# Mutating a minibinder against a HEAT repeat protein

The target is a HEAT repeat domain-containing protein from a Calditrichota bacterium.

Target sequence: MKIFSDDSAKAKIEDIHINVETLVLDLSSEDSDIREKARHTLSRMGKGAIPELRNYIHSEHHIQRWEVAKTLGEIGSPAVIPLLMEILEDPFSSIRWLAAEGLVRVGTPAIRPILEALIENPDSVLLRNGAHHVFKELVKNEQAARLQPLLTALDAPGPAAQVPVLADTLLRTVYAG

Starting binder: MKRELTPKQEARRKLRKEMIKEFLEGKKGGFPDVTDESIESVPTDEELDNMTEEEFKEWMRKI

Predicted complex (target, then binder):
Amino acid sequence: MKIFSDDSAKAKIEDIHINVETLVLDLSSEDSDIREKARHTLSRMGKGAIPELRNYIHSEHHIQRWEVAKTLGEIGSPAVIPLLMEILEDPFSSIRWLAAEGLVRVGTPAIRPILEALIENPDSVLLRNGAHHVFKELVKNEQAARLQPLLTALDAPGPAAQVPVLADTLLRTVYAG
Amino acid sequence: MKRELTPKQEARRKLRKEMIKEFLEGKKGGFPDVTDESIESVPTDEELDNMTEEEFKEWMRKI
């Protein structure tokens, strides 16, 4: 058995020399252990990782975009909402799924930004699909029961012309401010 | 002994499994964008083994 605490000294040195850019670049590694370690480290950093993660939400490297979306969801802070909203329109549906799940983890703070987006971008199918998932999950927990009329409109077959109208009503009444 | 997977092939196959898992979770969760066609569009292990880097990038653009 070694007399020195090699693990403790190594961990302190690594914390001092770790930089966020290197960790986000590791999210593109083909080695899943490297990606997982980087993701968990970035998640523990929380909001401090967000500026660098923002630089890669549109990376042409699909593994990196997927890990960035996953990392933002694991951070779970309301501060990730703008980025997750952008990722809801990612060309890859599993990345859009991760963004929607990330917004579910953020919870009620995501409601106002989503309502605003539905009003501002009424023709975005991808945004409506993301909003549908998030509101469906939030309604289940009674914290967002007031969203039920909007969720019903999102469930309706065919054009959802009432969606931006109901979103505007909710934003001006229930979710004012 | 022969015809063992390269590290690139192993990594692509592992990624495929991770992606299929996420698609299945999305479908189970009722996410509208994830359909049977989404899952069926994922290349097989053999197709991934044989993709050039450019083909792999192009695949990631098709959702």

Every structure and effect described here comes from computer prediction, not measurement.

## A11K + P32K

Where does A11K + P32K stand against the starting binder in predicted binding? Ahead, so it becomes the parent sequence.

Ala11, in the binder's first helix, only grazes the target's Glu30, whereas Lys11 forms a salt bridge with the target's Asp31. In the following loop, Lys32 keeps proline's contact with the target's Asn129, adds His132 and hydrogen-bonds to the Leu154 backbone. Both lysines reach new partners, so either may be responsible.

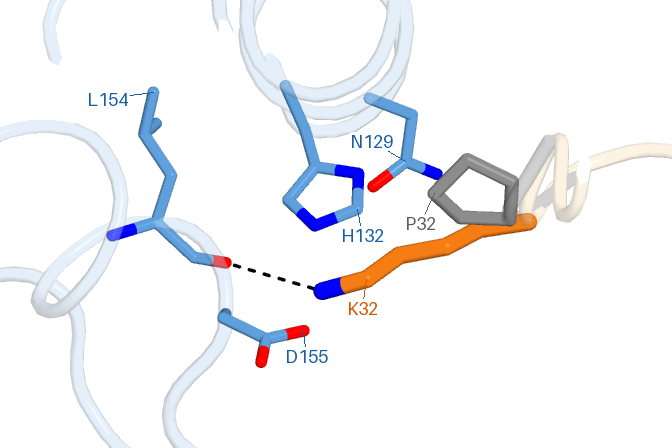
P32K beside the target's Asn129, His132, Leu154 and Asp155, with the old side chain gray, the new one orange and target residues blue. Throughout, dashed lines are the polar contacts of just the one model drawn; some don't hold up in repeat predictions, and the text doesn't count them.

## L15M + E18M

Does L15M + E18M disrupt the modelled association? Yes, severely, and the parent sequence stays.

The binder's Leu15 packs against the target's Ile63, while Glu18 engages the target's Ser32, Arg35 and Trp66 but lies near negatively charged Glu67. The mutant has no reliable placement, leaving it unclear which methionine is at fault.

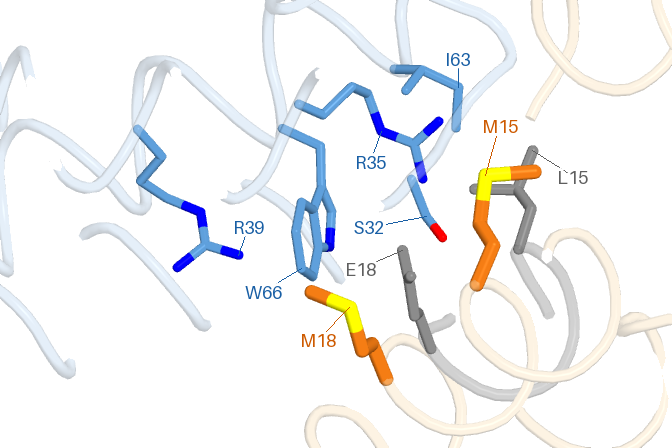
L15M + E18M near the target's Ser32, Arg35, Arg39, Ile63 and Trp66.

## G26I

Is predicted binding enhanced by G26I? No, it is diminished, and glycine stays.

Gly26, in the first helix, just brushes the target's Trp97. Isoleucine packs against Trp97 and Ser94, but the binder's Lys11 and Lys14 lose contacts with the target's Asp31, Ser32 and Asp33. A side chain here may nudge the whole helix out of position.

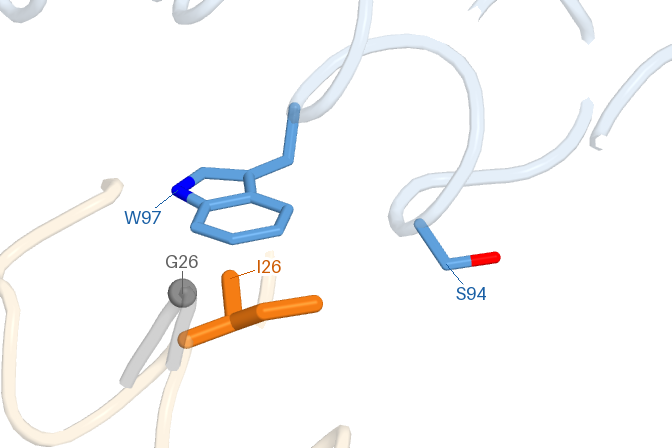
G26I beside the target's Ser94 and Trp97.

## G26D

Would G26D be expected to bind less well than the parent sequence? Yes, far less well, so it is dropped.

No dependable complex emerges. Aspartate brings both bulk and charge next to the target's Trp97, where there is probably little room for either.

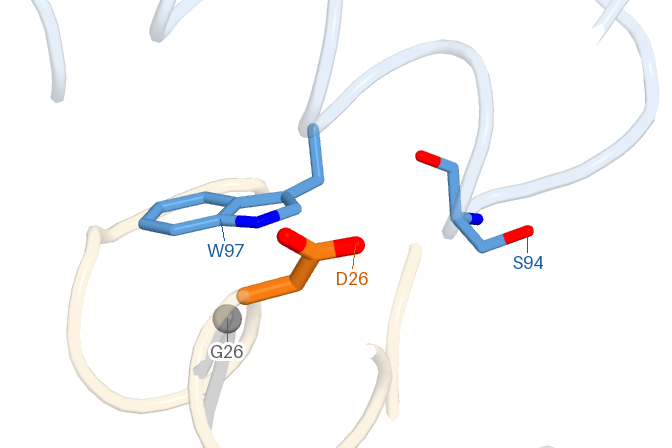
G26D overlaid on the parent's pose, by the target's Ser94 and Trp97.

## F23Y

Where does F23Y fall relative to the parent sequence? Behind it in predicted binding, so phenylalanine stays.

Both rings pack against the target's Ser94 from the first helix. The losses are distant: the binder's Trp59, Met60 and Lys62 give up hydrogen bonds to the target's His62 and Ile63. The local contacts do not explain how one added hydroxyl does this.

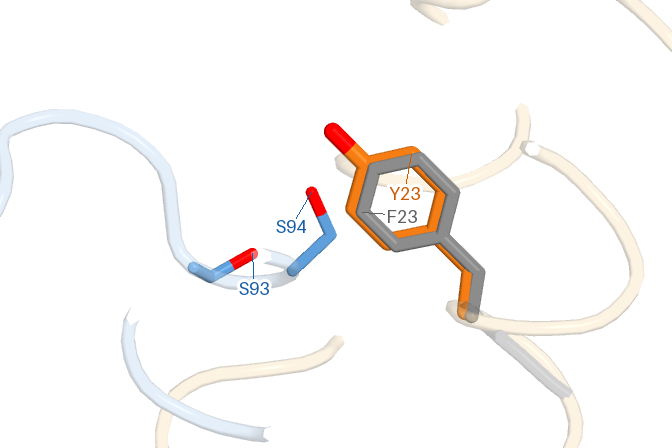
F23Y near the target's Ser93 and Ser94.

## G26W + G29D

Does G26W + G29D disturb the predicted association? Yes, greatly, and neither mutation is kept.

In the parent, Gly26 skims the target's Trp97, and the Gly29 backbone hydrogen-bonds to the target's Lys136. The mutant cannot be placed with confidence. Crowding at binder position 26 would fit the earlier results, though Asp29 may contribute.

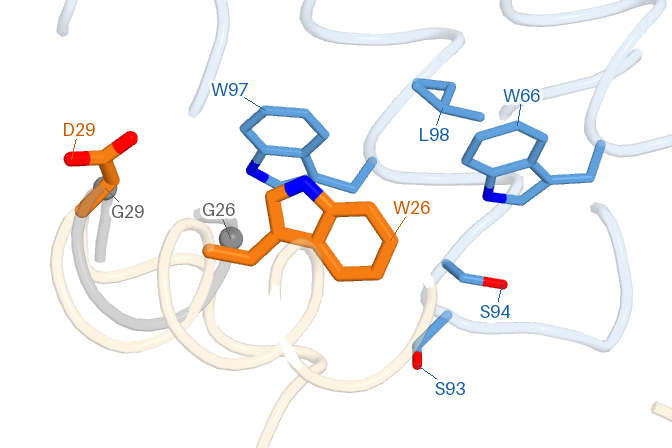
G26W + G29D with the target's Trp66, Ser93, Ser94, Trp97 and Leu98.

## I63H

Does I63H improve computed binding? No, it greatly reduces it, and the parent sequence stands.

The binder's own Ile63, its C-terminal residue, rests on the target's Pro91 and Phe92. With histidine, no trustworthy arrangement appears. The ring may fit this spot poorly, but the contacts cannot establish that.

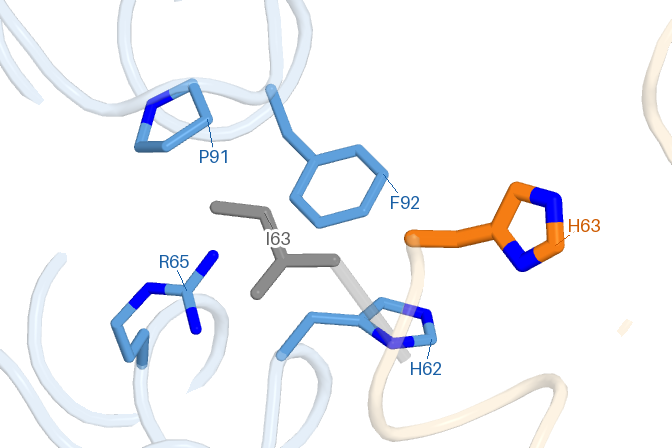
I63H overlaid on the parent's pose, near the target's His62, Arg65, Pro91 and Phe92.

## E25W + K32W

Should we expect weaker binding from E25W + K32W? Yes, much weaker, so both are discarded.

The binder's Glu25 lies against the target's Trp97, and Lys32 reaches the target's Asn129, His132 and Leu154. Two rigid, bulky rings may not fit where flexible chains do, although with no credible complex we cannot apportion the blame.

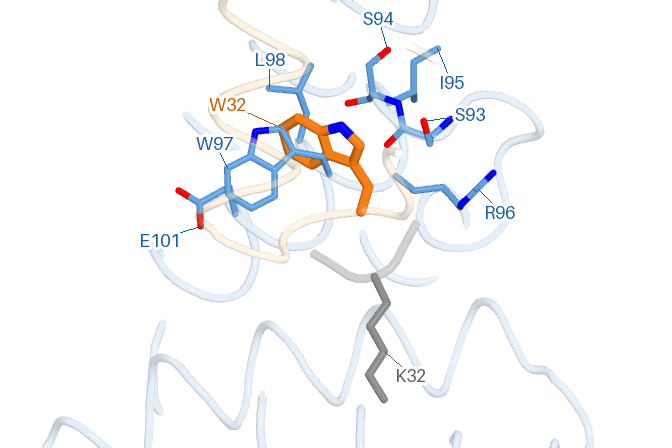
K32W overlaid on the parent's pose, with the target's Ser93 through Leu98 and Glu101.

## G29S

How does G29S compare with the parent sequence in predicted binding? It moves ahead and becomes the new parent.

At the end of the first helix, serine preserves the backbone hydrogen bond to the target's Lys136 and adds packing against Trp97. The binder's Glu22 also gains a hydrogen bond to that tryptophan. A small side chain seems to fill spare room here.

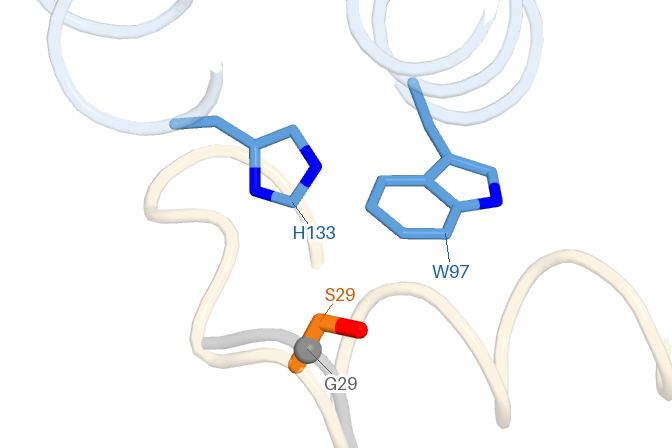
G29S beside the target's Trp97 and His133.

## F31Q + I63M

Is the modelled association disrupted by F31Q + I63M? Yes, badly, and the parent sequence is retained.

The binder's loop residue Phe31 nestles among the target's Arg96, Trp97 and His133, while its terminal isoleucine touches the target's Pro91. The mutant finds no convincing position. Glutamine would lose the flat aromatic face that suits those neighbours, but methionine may also matter.

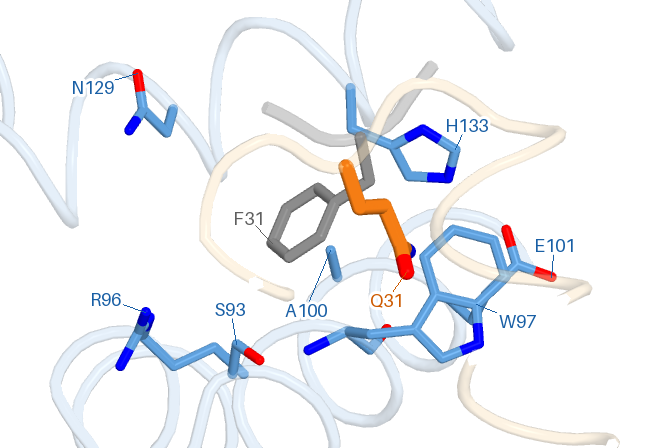
F31Q overlaid on the parent's pose, among target residues including Arg96, Trp97, Ala100 and His133.

## L15Y + F56K

Is binding predicted to be enhanced by L15Y + F56K? No, it drops sharply, and neither is carried forward.

Leu15 packs on the target's Ile63, and Phe56, in the binder's fourth helix, on the target's Glu30. Lysine might seem a natural partner for glutamate, yet no reliable complex forms. Both mutants that replace Leu15 fare poorly, though each carries a second change.

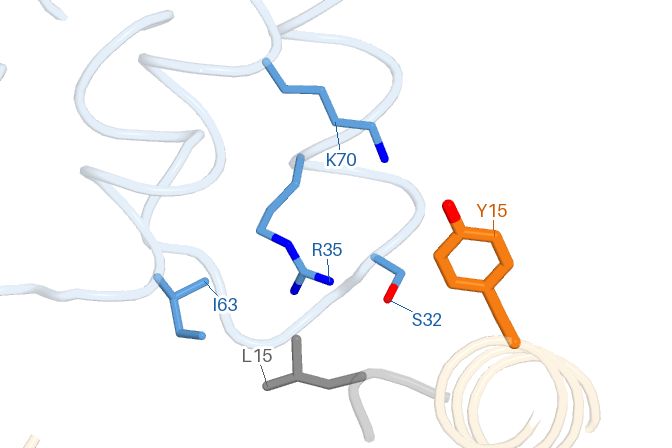
L15Y overlaid on the parent's pose, near the target's Ser32, Arg35, Ile63 and Lys70.

## F23L + I63D

Would F23L + I63D bind less well, as modelled? No, it would bind better, and it becomes the parent sequence.

Leu23 keeps the contact with the target's Ser94. Asp63 gives up packing on the target's Pro91 and sits loosely near Arg65 and Phe92. Meanwhile, the binder's Leu15 gains contacts with the target's Ser32 and Arg35, and Met19 with the target's Ile63. The first helix may settle better, but neither mutation can be credited alone.

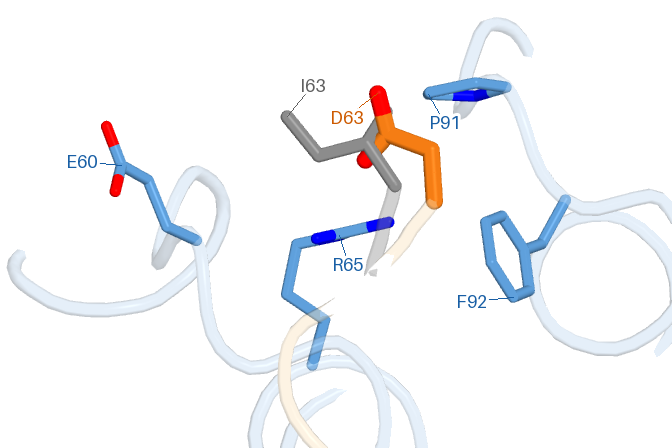
I63D near the target's Glu60, Arg65, Pro91 and Phe92.

## K62M

Where does K62M stand in predicted binding? About level with the parent sequence, which is kept.

Near the binder's C-terminus, lysine makes only glancing contact with the target's His62 and Phe92. Methionine does likewise and also brushes Glu60, suggesting that this side chain contributes little.

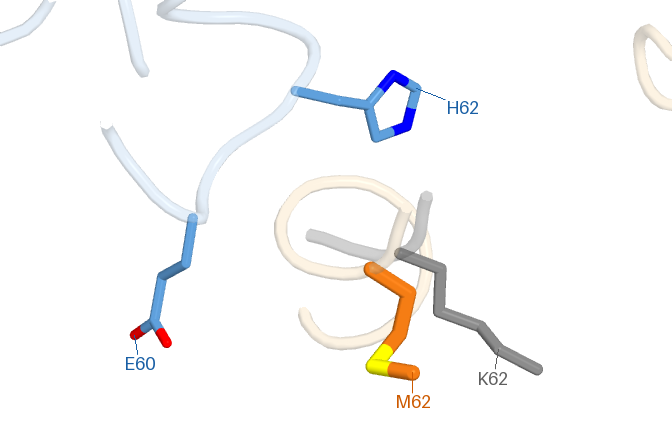
K62M beside the target's Glu60 and His62.

## G26M

Does G26M disrupt the computed association? Yes, markedly, so glycine remains.

Methionine packs against the target's Ser93, Ser94 and Trp97, much more than glycine manages. However, the binder's Leu15 loses its hold on the target's Ser32, Arg35 and Ile63. As with isoleucine, local gains appear to come at the expense of the helix's other end.

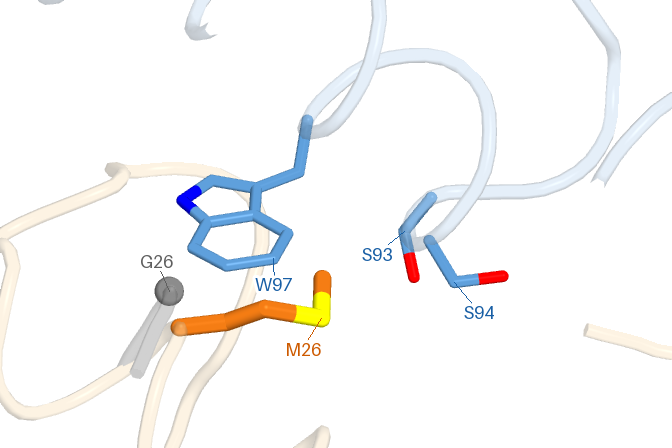
G26M against the target's Ser93, Ser94 and Trp97.

## E22D + F56Y

Does E22D + F56Y enhance predicted binding? No, it is greatly diminished, and both are set aside.

The binder's Glu22 packs on the target's Trp66 and Leu98, hydrogen-bonds to Trp97 and forms a salt bridge with Lys70. Aspartate, one carbon shorter, may not span that network. The mutant has no dependable placement, and the added hydroxyl at Phe56, by the target's Glu30, could share the blame.

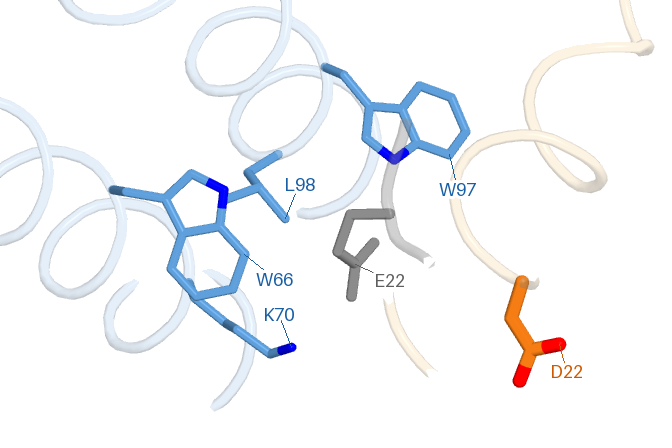
E22D overlaid on the parent's pose, with the target's Trp66, Lys70, Trp97 and Leu98.

## G26W

Would G26W on its own be expected to bind less well? Yes, far less well, and it is not kept.

Replacing glycine's light touch on the target's Trp97 with the largest side chain leaves no confident complex. Tryptophan is enough to do this without G29D, supporting the idea that space here is tight.

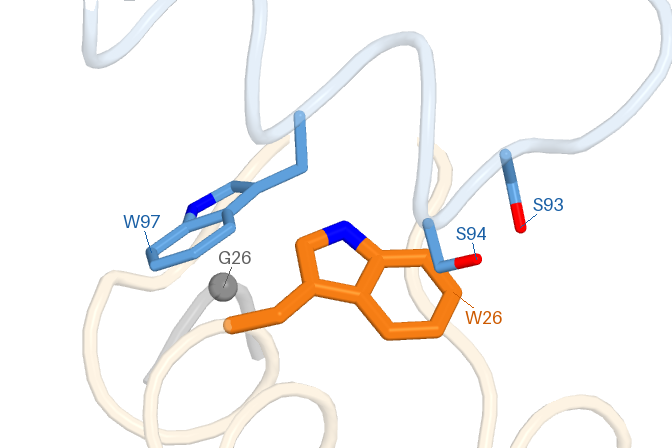
G26W by the target's Ser93, Ser94 and Trp97.

## K14R

Where does K14R place in predicted binding? Ahead of the parent sequence, which it replaces.

Like lysine, this first-helix arginine packs on the target's Ser32 and pairs with Asp33 and Glu36. Its broad guanidinium group may suit the two acids better. Elsewhere, the binder's Lys11 and Asp63 gain salt bridges to the target's Asp33 and Arg65 respectively, while the binder's Glu18 loses one to Arg35.

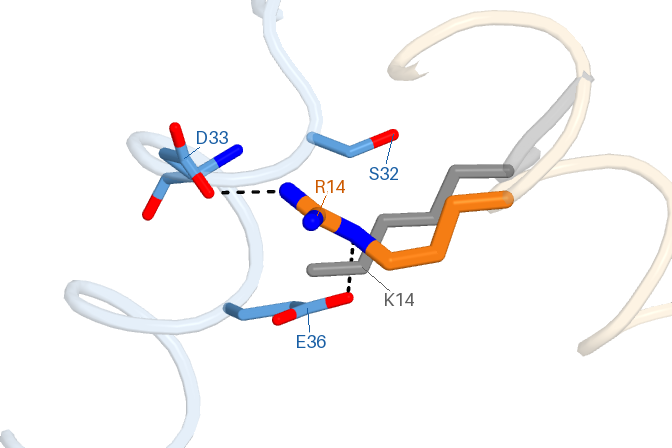
K14R with the target's Ser32, Asp33 and Glu36.

## E18A

Does E18A disrupt the predicted association? No, it promotes it, and the mutation is kept.

The binder's Glu18 now forms a salt bridge with the target's Arg39 but sits near two like charges, Glu36 and Glu67. Alanine merely grazes the target's Trp66, and the binder's Lys57 gains a salt bridge to the target's Glu30. Relieving repulsion with a small side chain plausibly outweighs the lost pairing.

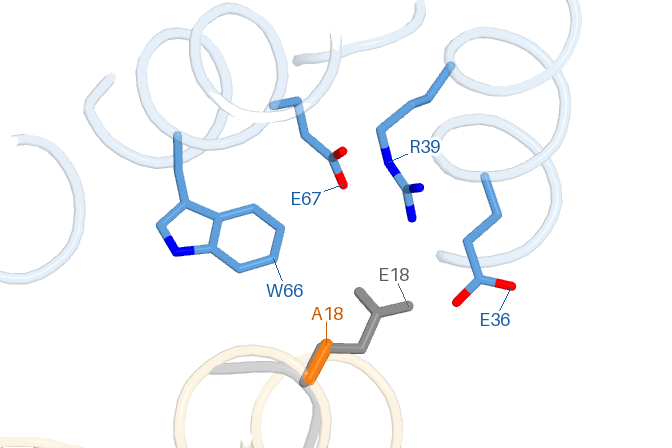
E18A among the target's Glu36, Arg39, Trp66 and Glu67.

## What the target wants

The best design carries A11K + K14R + E18A + F23L + G29S + P32K + I63D. It is predicted to bind far better than the starting binder, with a confidently modelled interface.

Final binder: MKRELTPKQEKRRRLRKAMIKELLEGKKSGFKDVTDESIESVPTDEELDNMTEEEFKEWMRKD

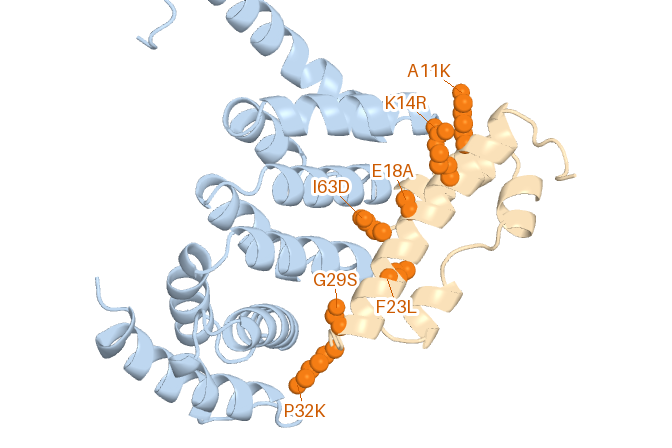
The final complex, with the target pale blue, the binder pale orange and the changed side chains as orange spheres.

The predictions favor positive side chains at binder positions 11 and 14, facing the target's Asp31, Asp33 and Glu36, and a small neutral one at 18. Leu15 and Met19 supply hydrophobic packing on the target's Ile63, Leu23 rests on Ser94, and Glu22 reaches Lys70 and Trp97. Around that tryptophan, the favored pattern is glycine at 26, serine at 29 and an aromatic ring at 31.

In the binder's loop, Lys32 reaches the target's His132 and Leu154, and Asp33 pairs with the target's Arg96. Near the C-terminus, the binder's Phe56 and Lys57 meet the target's Glu30, Met60 makes backbone hydrogen bonds to His62 and Ile63, and Asp63 pairs with Arg65.

The predictions argue against every tested replacement for the binder's Gly26, against tyrosine at 23 and against histidine at 63. They also suggest caution in replacing Leu15, Glu22, Phe31 or Phe56, although those change only in double mutants.